# Fitting a nanobody to UPF0102 protein AVO41_02975

The target is UPF0102 protein AVO41_02975, from the bacterial family Piscirickettsiaceae. The site centres on a tryptophan-bearing strand near the end of the chain, flanked by a helix and several loops.

Target sequence: MGWFSQRTGQHKERQAARWLKQQGVHIITRNYRCKGGEIDLIGQTQDKILVFFEVKHRQTSDQGHPAEALTPQKQQRLLHAAQRFVQQHPKYQCDPMRFDLLTFLGEQTTPDWWPAAFGGW

Starting nanobody, 117 residues: QVQLQESGGGLVQPGGSLRLSCAASGSISSYDAVGWYRQAPGKQREPVAISPTRDITNYAEPVKGRFTISRDNAQNKVYLQMNSLKPEDTAVYYCWLLGSRRFEESWGQGTQVTVSS

The predicted pose of the binder on its target:
Amino acid sequence: MGWFSQRTGQHKERQAARWLKQQGVHIITRNYRCKGGEIDLIGQTQDKILVFFEVKHRQTSDQGHPAEALTPQKQQRLLHAAQRFVQQHPKYQCDPMRFDLLTFLGEQTTPDWWPAAFGGW
Amino acid sequence: QVQLQESGGGLVQPGGSLRLSCAASGSISSYDAVGWYRQAPGKQREPVAISPTRDITNYAEPVKGRFTISRDNAQNKVYLQMNSLKPEDTAVYYCWLLGSRRFEESWGQGTQVTVSS
């Protein structure tokens, strides 16, 4: 049960990365980890927006608010990891940052893309 | 910063339709992402219809098939066509633009939509 859902999450992150490439996003890294945080996908748009993606898979549509699935603690860890990434990669330090959510519902093979779902708070 | 003003809200019966309009004080052609959010009393603001690129549109599940977002760059307007309205759609609706060169959100002041008999 738990180990299957961990493997399922990695599959959806790979699907999301492939789909984002088809949308013109340059994928910089996947599964970025630092002390105190992690980010599922990091990419850059054609307009040089540095985007930190969270990938979520939902079994059913029981919520209307995509960002409600992220706890304040998770959001803080995302922000921390994003700041660390930019600190370690100076070529992005002048690029605007954005936090986007990608959601898969049920058996969907393409995600819904919700730009600026966090980080505008 | 572009200023946004929504219009077209009001009172409508269940099953009815409304078209919301969002007028921008300047050019919207430089904004790649446009959308509509809503906030019902006692709830958090939630996305309703988001167009993250000109070719892609996402709708919240409760409104899929009933609502349609569109934009008119020449007139600097964003629209939300709302059909088959339900009491659950009652909320303040906000227009939203996201700038492509900088992380720059623009929000309207909101327009009330009330669906009741």

All structures and binding outcomes here are computed rather than measured. Numbering runs sequentially along each chain instead of following an antibody scheme.

At the start, the binder's CDR2 loop lies along target residues D112 to P115 and reaches the helix at W19 and Q23. CDR3 meets the target's R98 and A116, while CDR1 sits near its D47. Each variant mutates the best design so far and is compared with it.

## The central strand and CDR3

Q: In the model, do N58R and F103W tighten or loosen the complex?

A: They loosen it. N58 lies along the target's D112, W113 and W114, hydrogen bonding to the W113 backbone, while F103 rests against its R98 and A116. The variant cannot be placed reliably. Both replacements are larger, so crowding is plausible, but neither can be singled out.

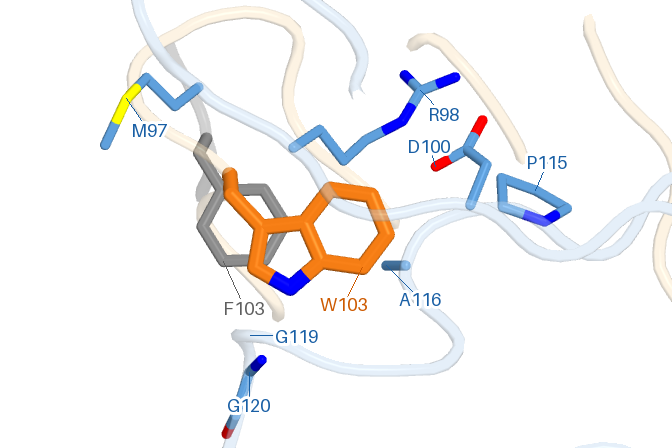
F103W overlaid on the earlier pose near target R98 and A116, with the old side chain gray, the new one orange and target residues blue. Only one of the repeated predictions is pictured each time, with dashes for its possible hydrogen bonds; a bond that most other predictions lack is treated as absent in the text.

Q: Are R54E and N58T likely to strengthen binding?

A: Yes, likely, and both carry forward. T58 keeps asparagine's contacts, including the hydrogen bond to target W113. Threonine favors extended backbones, which may suit this strand. Position 54 has no lasting target contact before or after, though its charge reversal could still matter. Elsewhere, binder I56 gains target W113, binder E46 trades target H65 for a backbone hydrogen bond with G64, and binder F103 leaves target A116.

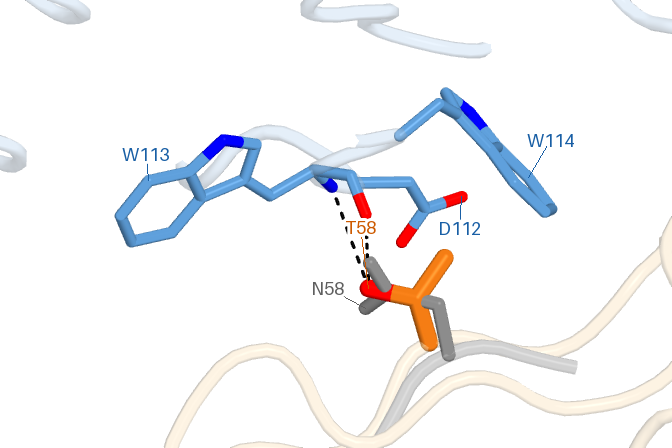
N58T beside target D112, W113 and W114.

Q: Do R102D and E105D compromise predicted binding?

A: Yes, severely. R102 leans on the target's P96 and W121, and E105 only grazes its A116. With both mutated, the model finds no dependable arrangement. Replacing a long, positive side chain with a short, negative one looks the more disruptive change, although this pair cannot prove it.

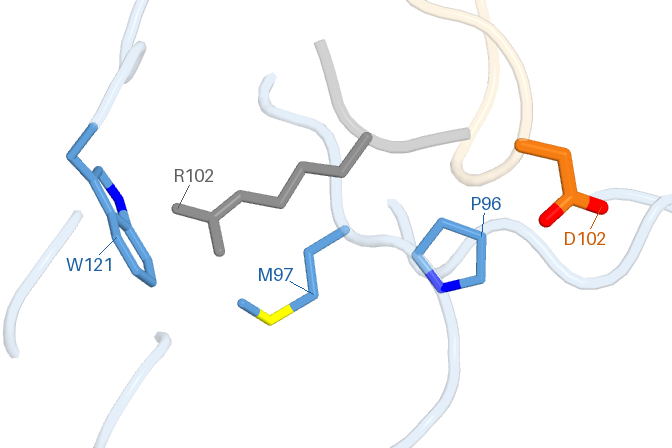
R102D overlaid on the earlier pose near target P96, M97 and W121.

## CDR1, CDR3 and the flanking loops

Q: Does Y31F tighten or loosen the modelled complex?

A: It loosens it. Y31 has no steady partner here, whereas F31 settles against the target's Q46 and D47. However, the binder shifts: its D32 moves away from the like-charged target D47 but loses a salt bridge to target R98, and its E46 loses the hydrogen bond to target G64. The rearrangement may cost more than the new contact returns.

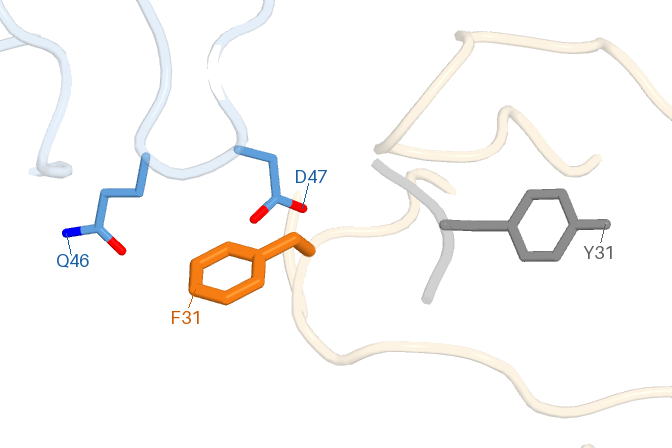
Y31F near target Q46 and D47, with the old binder overlaid on the new pose.

Q: Is R102L likely to strengthen binding?

A: No, it probably weakens it. Arginine's contacts with the target's P96 and W121 give way to a faint touch on M97. A hydrophobic side chain seems insufficient here: arginine's reach, charge or flat tip, which can lie against aromatic rings, may be what counts.

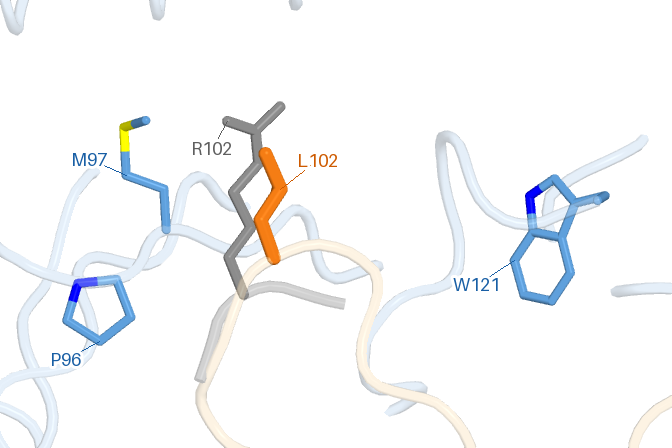
R102L beside target P96, M97 and W121.

Q: Are I50V and R102E expected to compromise binding?

A: Yes, badly. I50 nestles against the target's W114 and P115, and valine would fill less of that space. Glutamate reverses the charge facing its P96 and W121. Either could hurt, and the variant's position is too uncertain to reveal new contacts.

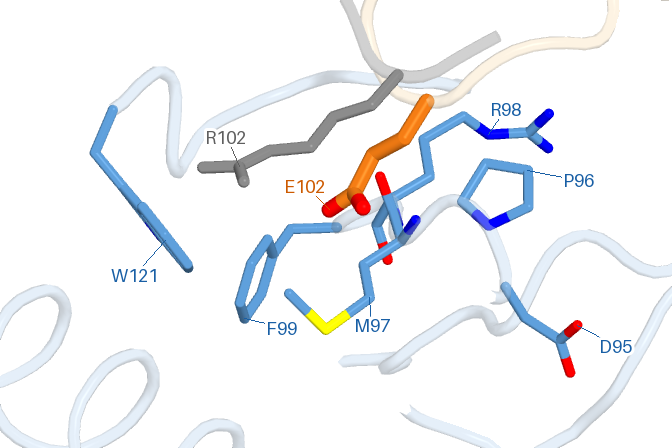
R102E overlaid on the earlier pose near target D95, P96 and W121.

## Around the helix and the central strand

Q: In the model, do I56K and W96T tighten or loosen the complex?

A: They loosen it greatly. I56 sits against the target's W19, Q23 and W113, while W96 brushes its P115. No reliable pose emerges afterwards. Lysine brings charge to a largely aromatic patch, and losing the tryptophan might disturb the support for CDR3.

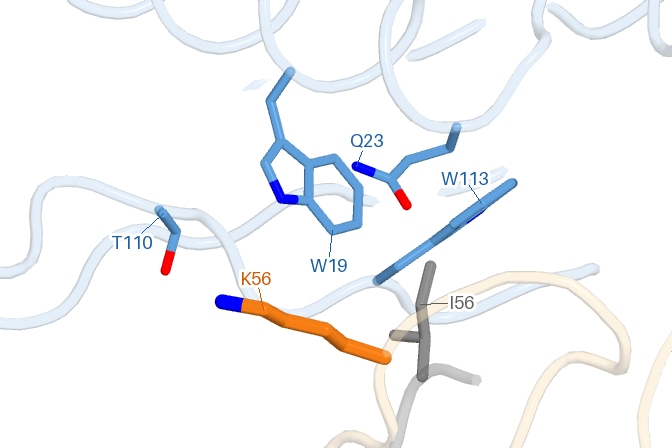
I56K overlaid on the earlier pose near target W19, Q23 and W113.

Q: Are D32G and Y59A likely to strengthen binding?

A: No, they probably weaken it a great deal. D32 lies near the like-charged target D47, but also touches target I49 and forms the salt bridge with R98. Y59 only skims the target's D112 and W114. Stripping back both side chains leaves the binder without a clear placement, perhaps through lost contacts or floppier loops.

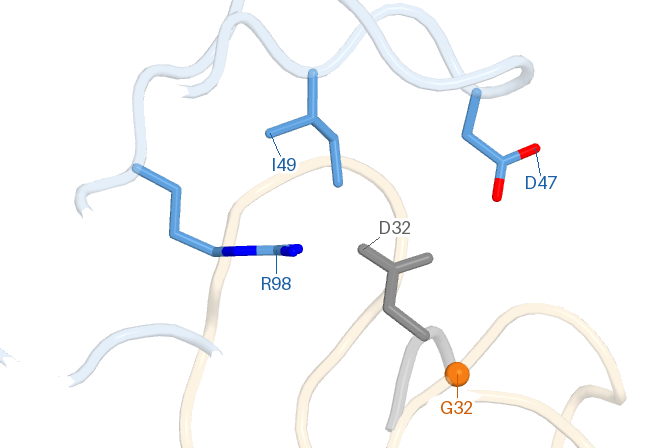
D32G overlaid on the earlier pose near target D47, I49 and R98.

Q: Do I56V and F103G compromise predicted binding?

A: They don't; they strengthen it, and both are kept. V56 retains the target's W19 and Q23 while giving up W113. F103, by now resting on the target's G119 and G120, becomes a glycine with no steady partner. Less bulk may let the binder settle more easily, but the contacts neither explain the gain nor say which mutation supplies it.

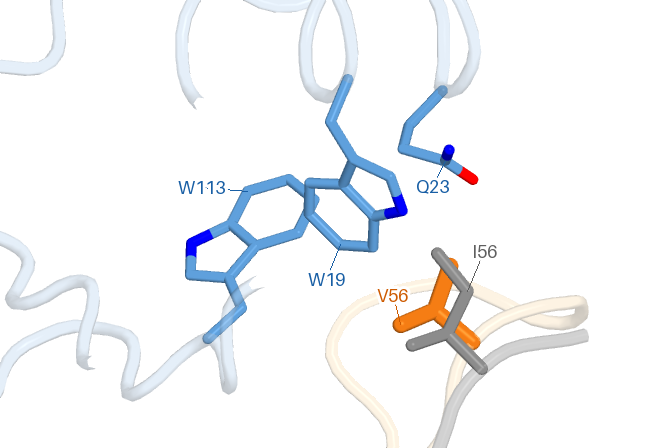
I56V beside target W19, Q23 and W113.

Q: Do V56Y and Y59W tighten or loosen the modelled complex?

A: They loosen it sharply. V56 fits against the target's W19 and Q23, and Y59 lies at the fringe of its D112 and W114. With larger aromatic side chains at both positions, the binder has no convincing pose, possibly because it runs out of room.

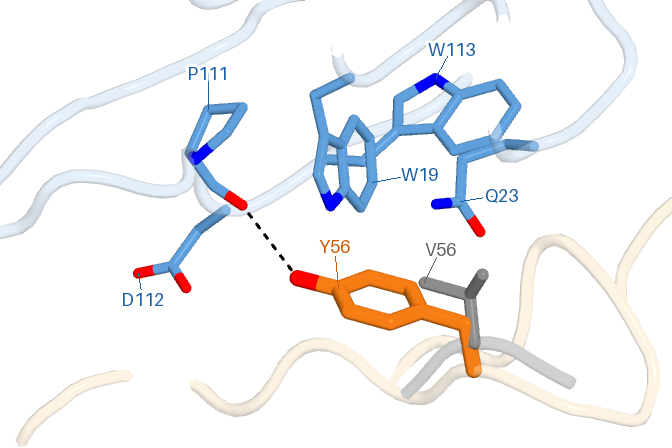
V56Y near target W19, Q23 and W113.

Q: Are V56E and R102N likely to strengthen binding?

A: No, they probably make it far weaker. Glutamate puts a charge where valine meets the target's W19 and Q23. Asparagine replaces an arginine that now only brushes the target's P96 and M97. The new contacts cannot be trusted, but both positions have figured in earlier setbacks, so either may be responsible.

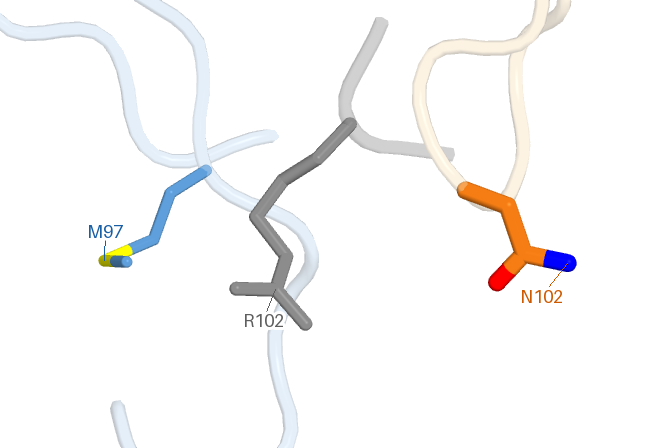
R102N overlaid on the earlier pose near target M97.

Q: Does T58L compromise predicted binding?

A: Yes, severely. T58 lies along the target's D112 to W114 and hydrogen bonds to the W113 backbone; with leucine, the model cannot settle on a pose. This lone mutation suggests that the spot suits a compact polar residue, such as threonine or asparagine, better than a bulkier hydrophobic one.

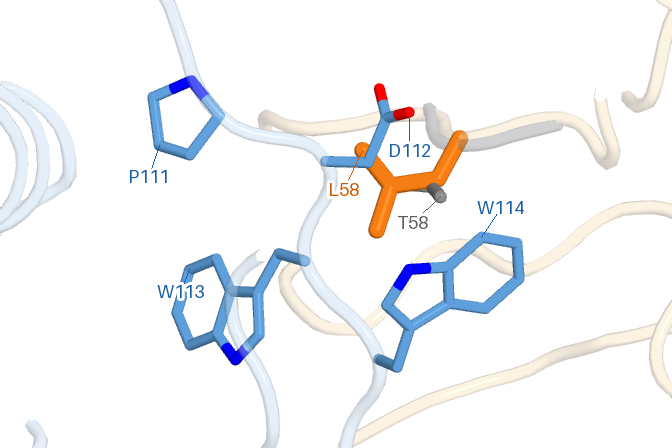
T58L overlaid on the earlier pose along target P111 to W114.

## CDR3 beside target I49

Q: In the model, does S100G tighten or loosen the complex?

A: It tightens it, and joins the best design so far. Serine presses against the target's I49, which glycine scarcely reaches. Meanwhile, binder Y31 gains contact with target Q46 and D47, hydrogen bonding to Q46, and binder D32 loses its salt bridge to target R98. Glycine's small size and flexibility may let the neighbouring loops sit more comfortably.

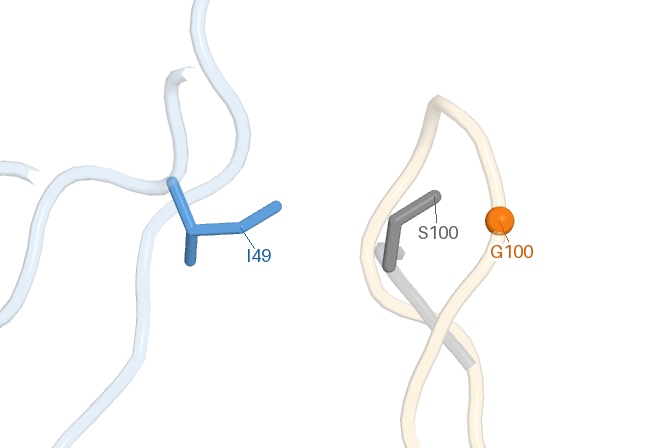
S100G beside target I49.

## Along CDR2

Q: Is Y59K likely to strengthen binding?

A: No, it probably weakens it greatly. Both side chains only graze the target's D112 and W114, so local contacts do not explain the drop. Farther away, binder Y31 lets go of target Q46 and D47, while binder D32 regains its salt bridge with target R98. Tyrosine at 59 may help position the binder indirectly.

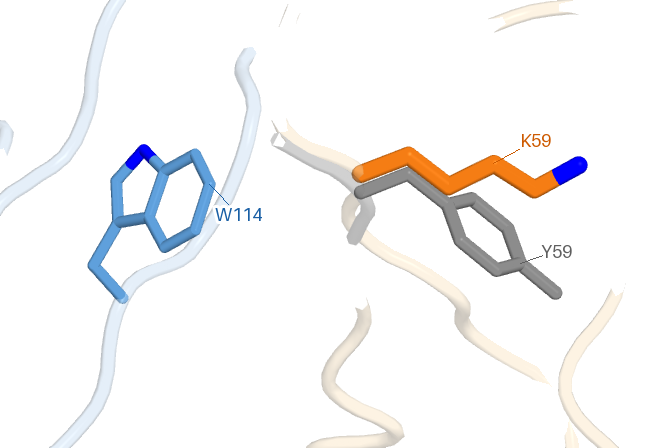
Y59K beside target W114.

Q: Is D55S expected to compromise binding?

A: Yes, heavily. D55 has no consistent contact with the target, yet the serine variant cannot be placed with confidence. The contacts offer no explanation. Aspartate often stabilizes turns, so a role in shaping CDR2 is one possibility.

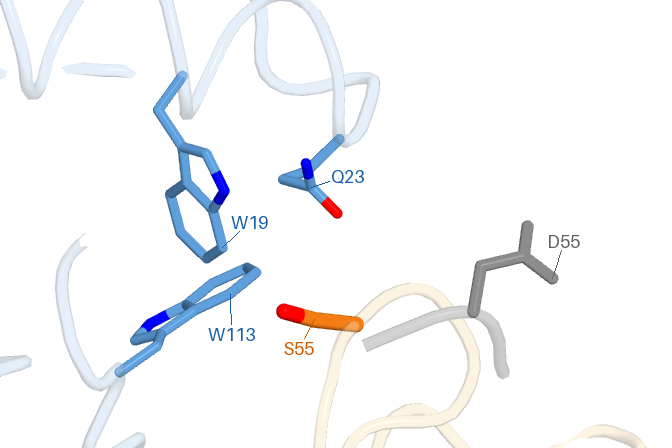
D55S with target W19, Q23 and W113.

Q: Do P52F and T58Y tighten or loosen the modelled complex?

A: They loosen it drastically. P52 rests on the target's W113 and P115, and T58 holds the same strand. Adding large rings at both positions leaves no dependable pose. Crowding would fit the other enlargements at 58, though losing proline's rigidity could also contribute.

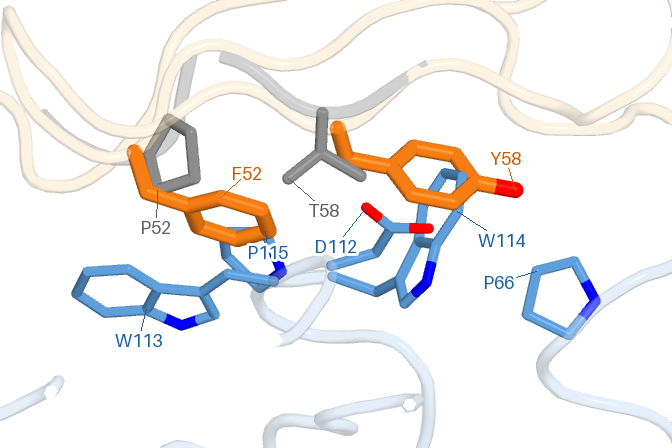
T58Y and P52F overlaid on the earlier pose near target P66 and D112 to P115.

## CDR1 beside target Q46 and D47

Q: On the present best design so far, is Y31F likely to strengthen binding?

A: No, it is probably neutral, and tyrosine stays. F31 remains against the target's Q46 and D47 without the hydrogen bond. Binder R101 gains a salt bridge to target D95, a hydrogen bond to its K48 backbone and contact with its P96, while binder W96 leaves target P115. These changes may cancel out. The same mutation hurts in the earlier design, so its effect appears to depend on its surroundings.

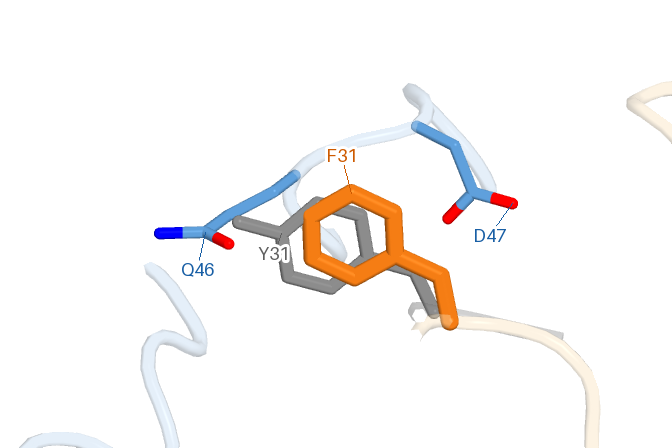
Y31F beside target Q46 and D47.

Q: Does Y31N compromise predicted binding?

A: No, predicted binding is about the same, and tyrosine again stays. N31 keeps a hydrogen bond to the target's Q46 but loses the ring's packing against Q46 and D47. In this setting, either the ring or the hydrogen bond seems dispensable.

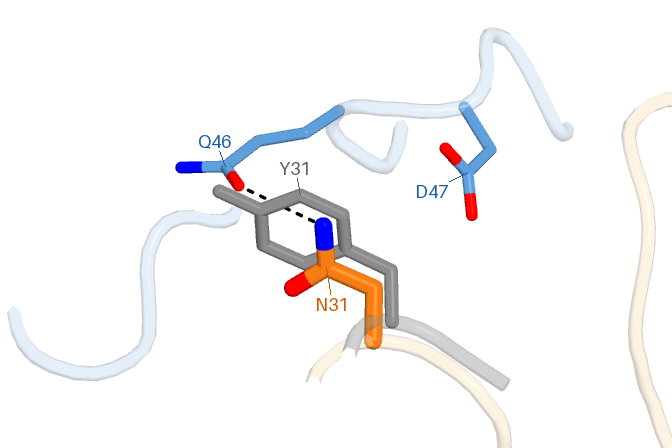
Y31N beside target Q46 and D47.

## The whole interface

The best design overall carries R54E, I56V, N58T, S100G and F103G. Its predicted binding is far better than the starting nanobody's, and its interface is modelled with confidence.

Final sequence: QVQLQESGGGLVQPGGSLRLSCAASGSISSYDAVGWYRQAPGKQREPVAISPTEDVTTYAEPVKGRFTISRDNAQNKVYLQMNSLKPEDTAVYYCWLLGGRRGEESWGQGTQVTVSS

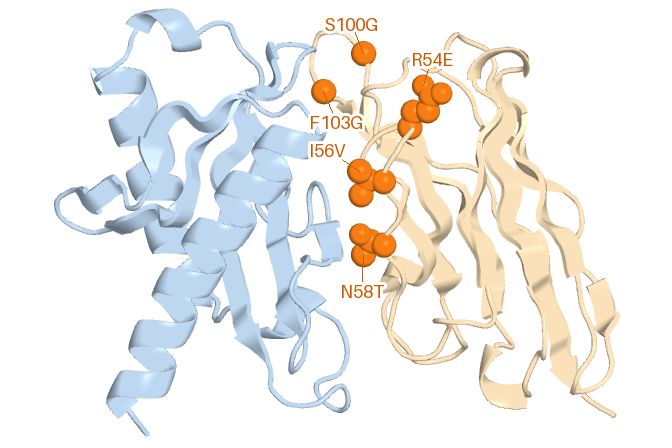
The final complex, with the target pale blue, the binder pale orange and side chains that differ from the start as orange spheres.

What does this target want from a binder? The predictions favor a close fit between CDR2 and the target's D112 to P115. Binder I50 and P52 supply nonpolar surfaces for its tryptophans and proline, position 58 does well with a compact polar threonine, and a small hydrophobic residue at 56 suits target W19 and Q23. The framework contributes too, although those positions are untested: binder P47 meets target H65 and W114, and binder K64 forms a salt bridge with target D112.

In CDR3, binder W96 and L98 rest on target P115 and R98, respectively. The predictions favor glycine at binder position 100 and arginine at 102, accommodate glycine at 103, and accept tyrosine, phenylalanine or asparagine at CDR1 position 31 in the final design.

They argue against bulk at binder position 58 and, on evidence from paired mutations only, against charge or a large ring at 56. They also favor keeping the binder's D55 and Y59, which have little or no contact with the target but whose tested replacements sharply reduce predicted binding.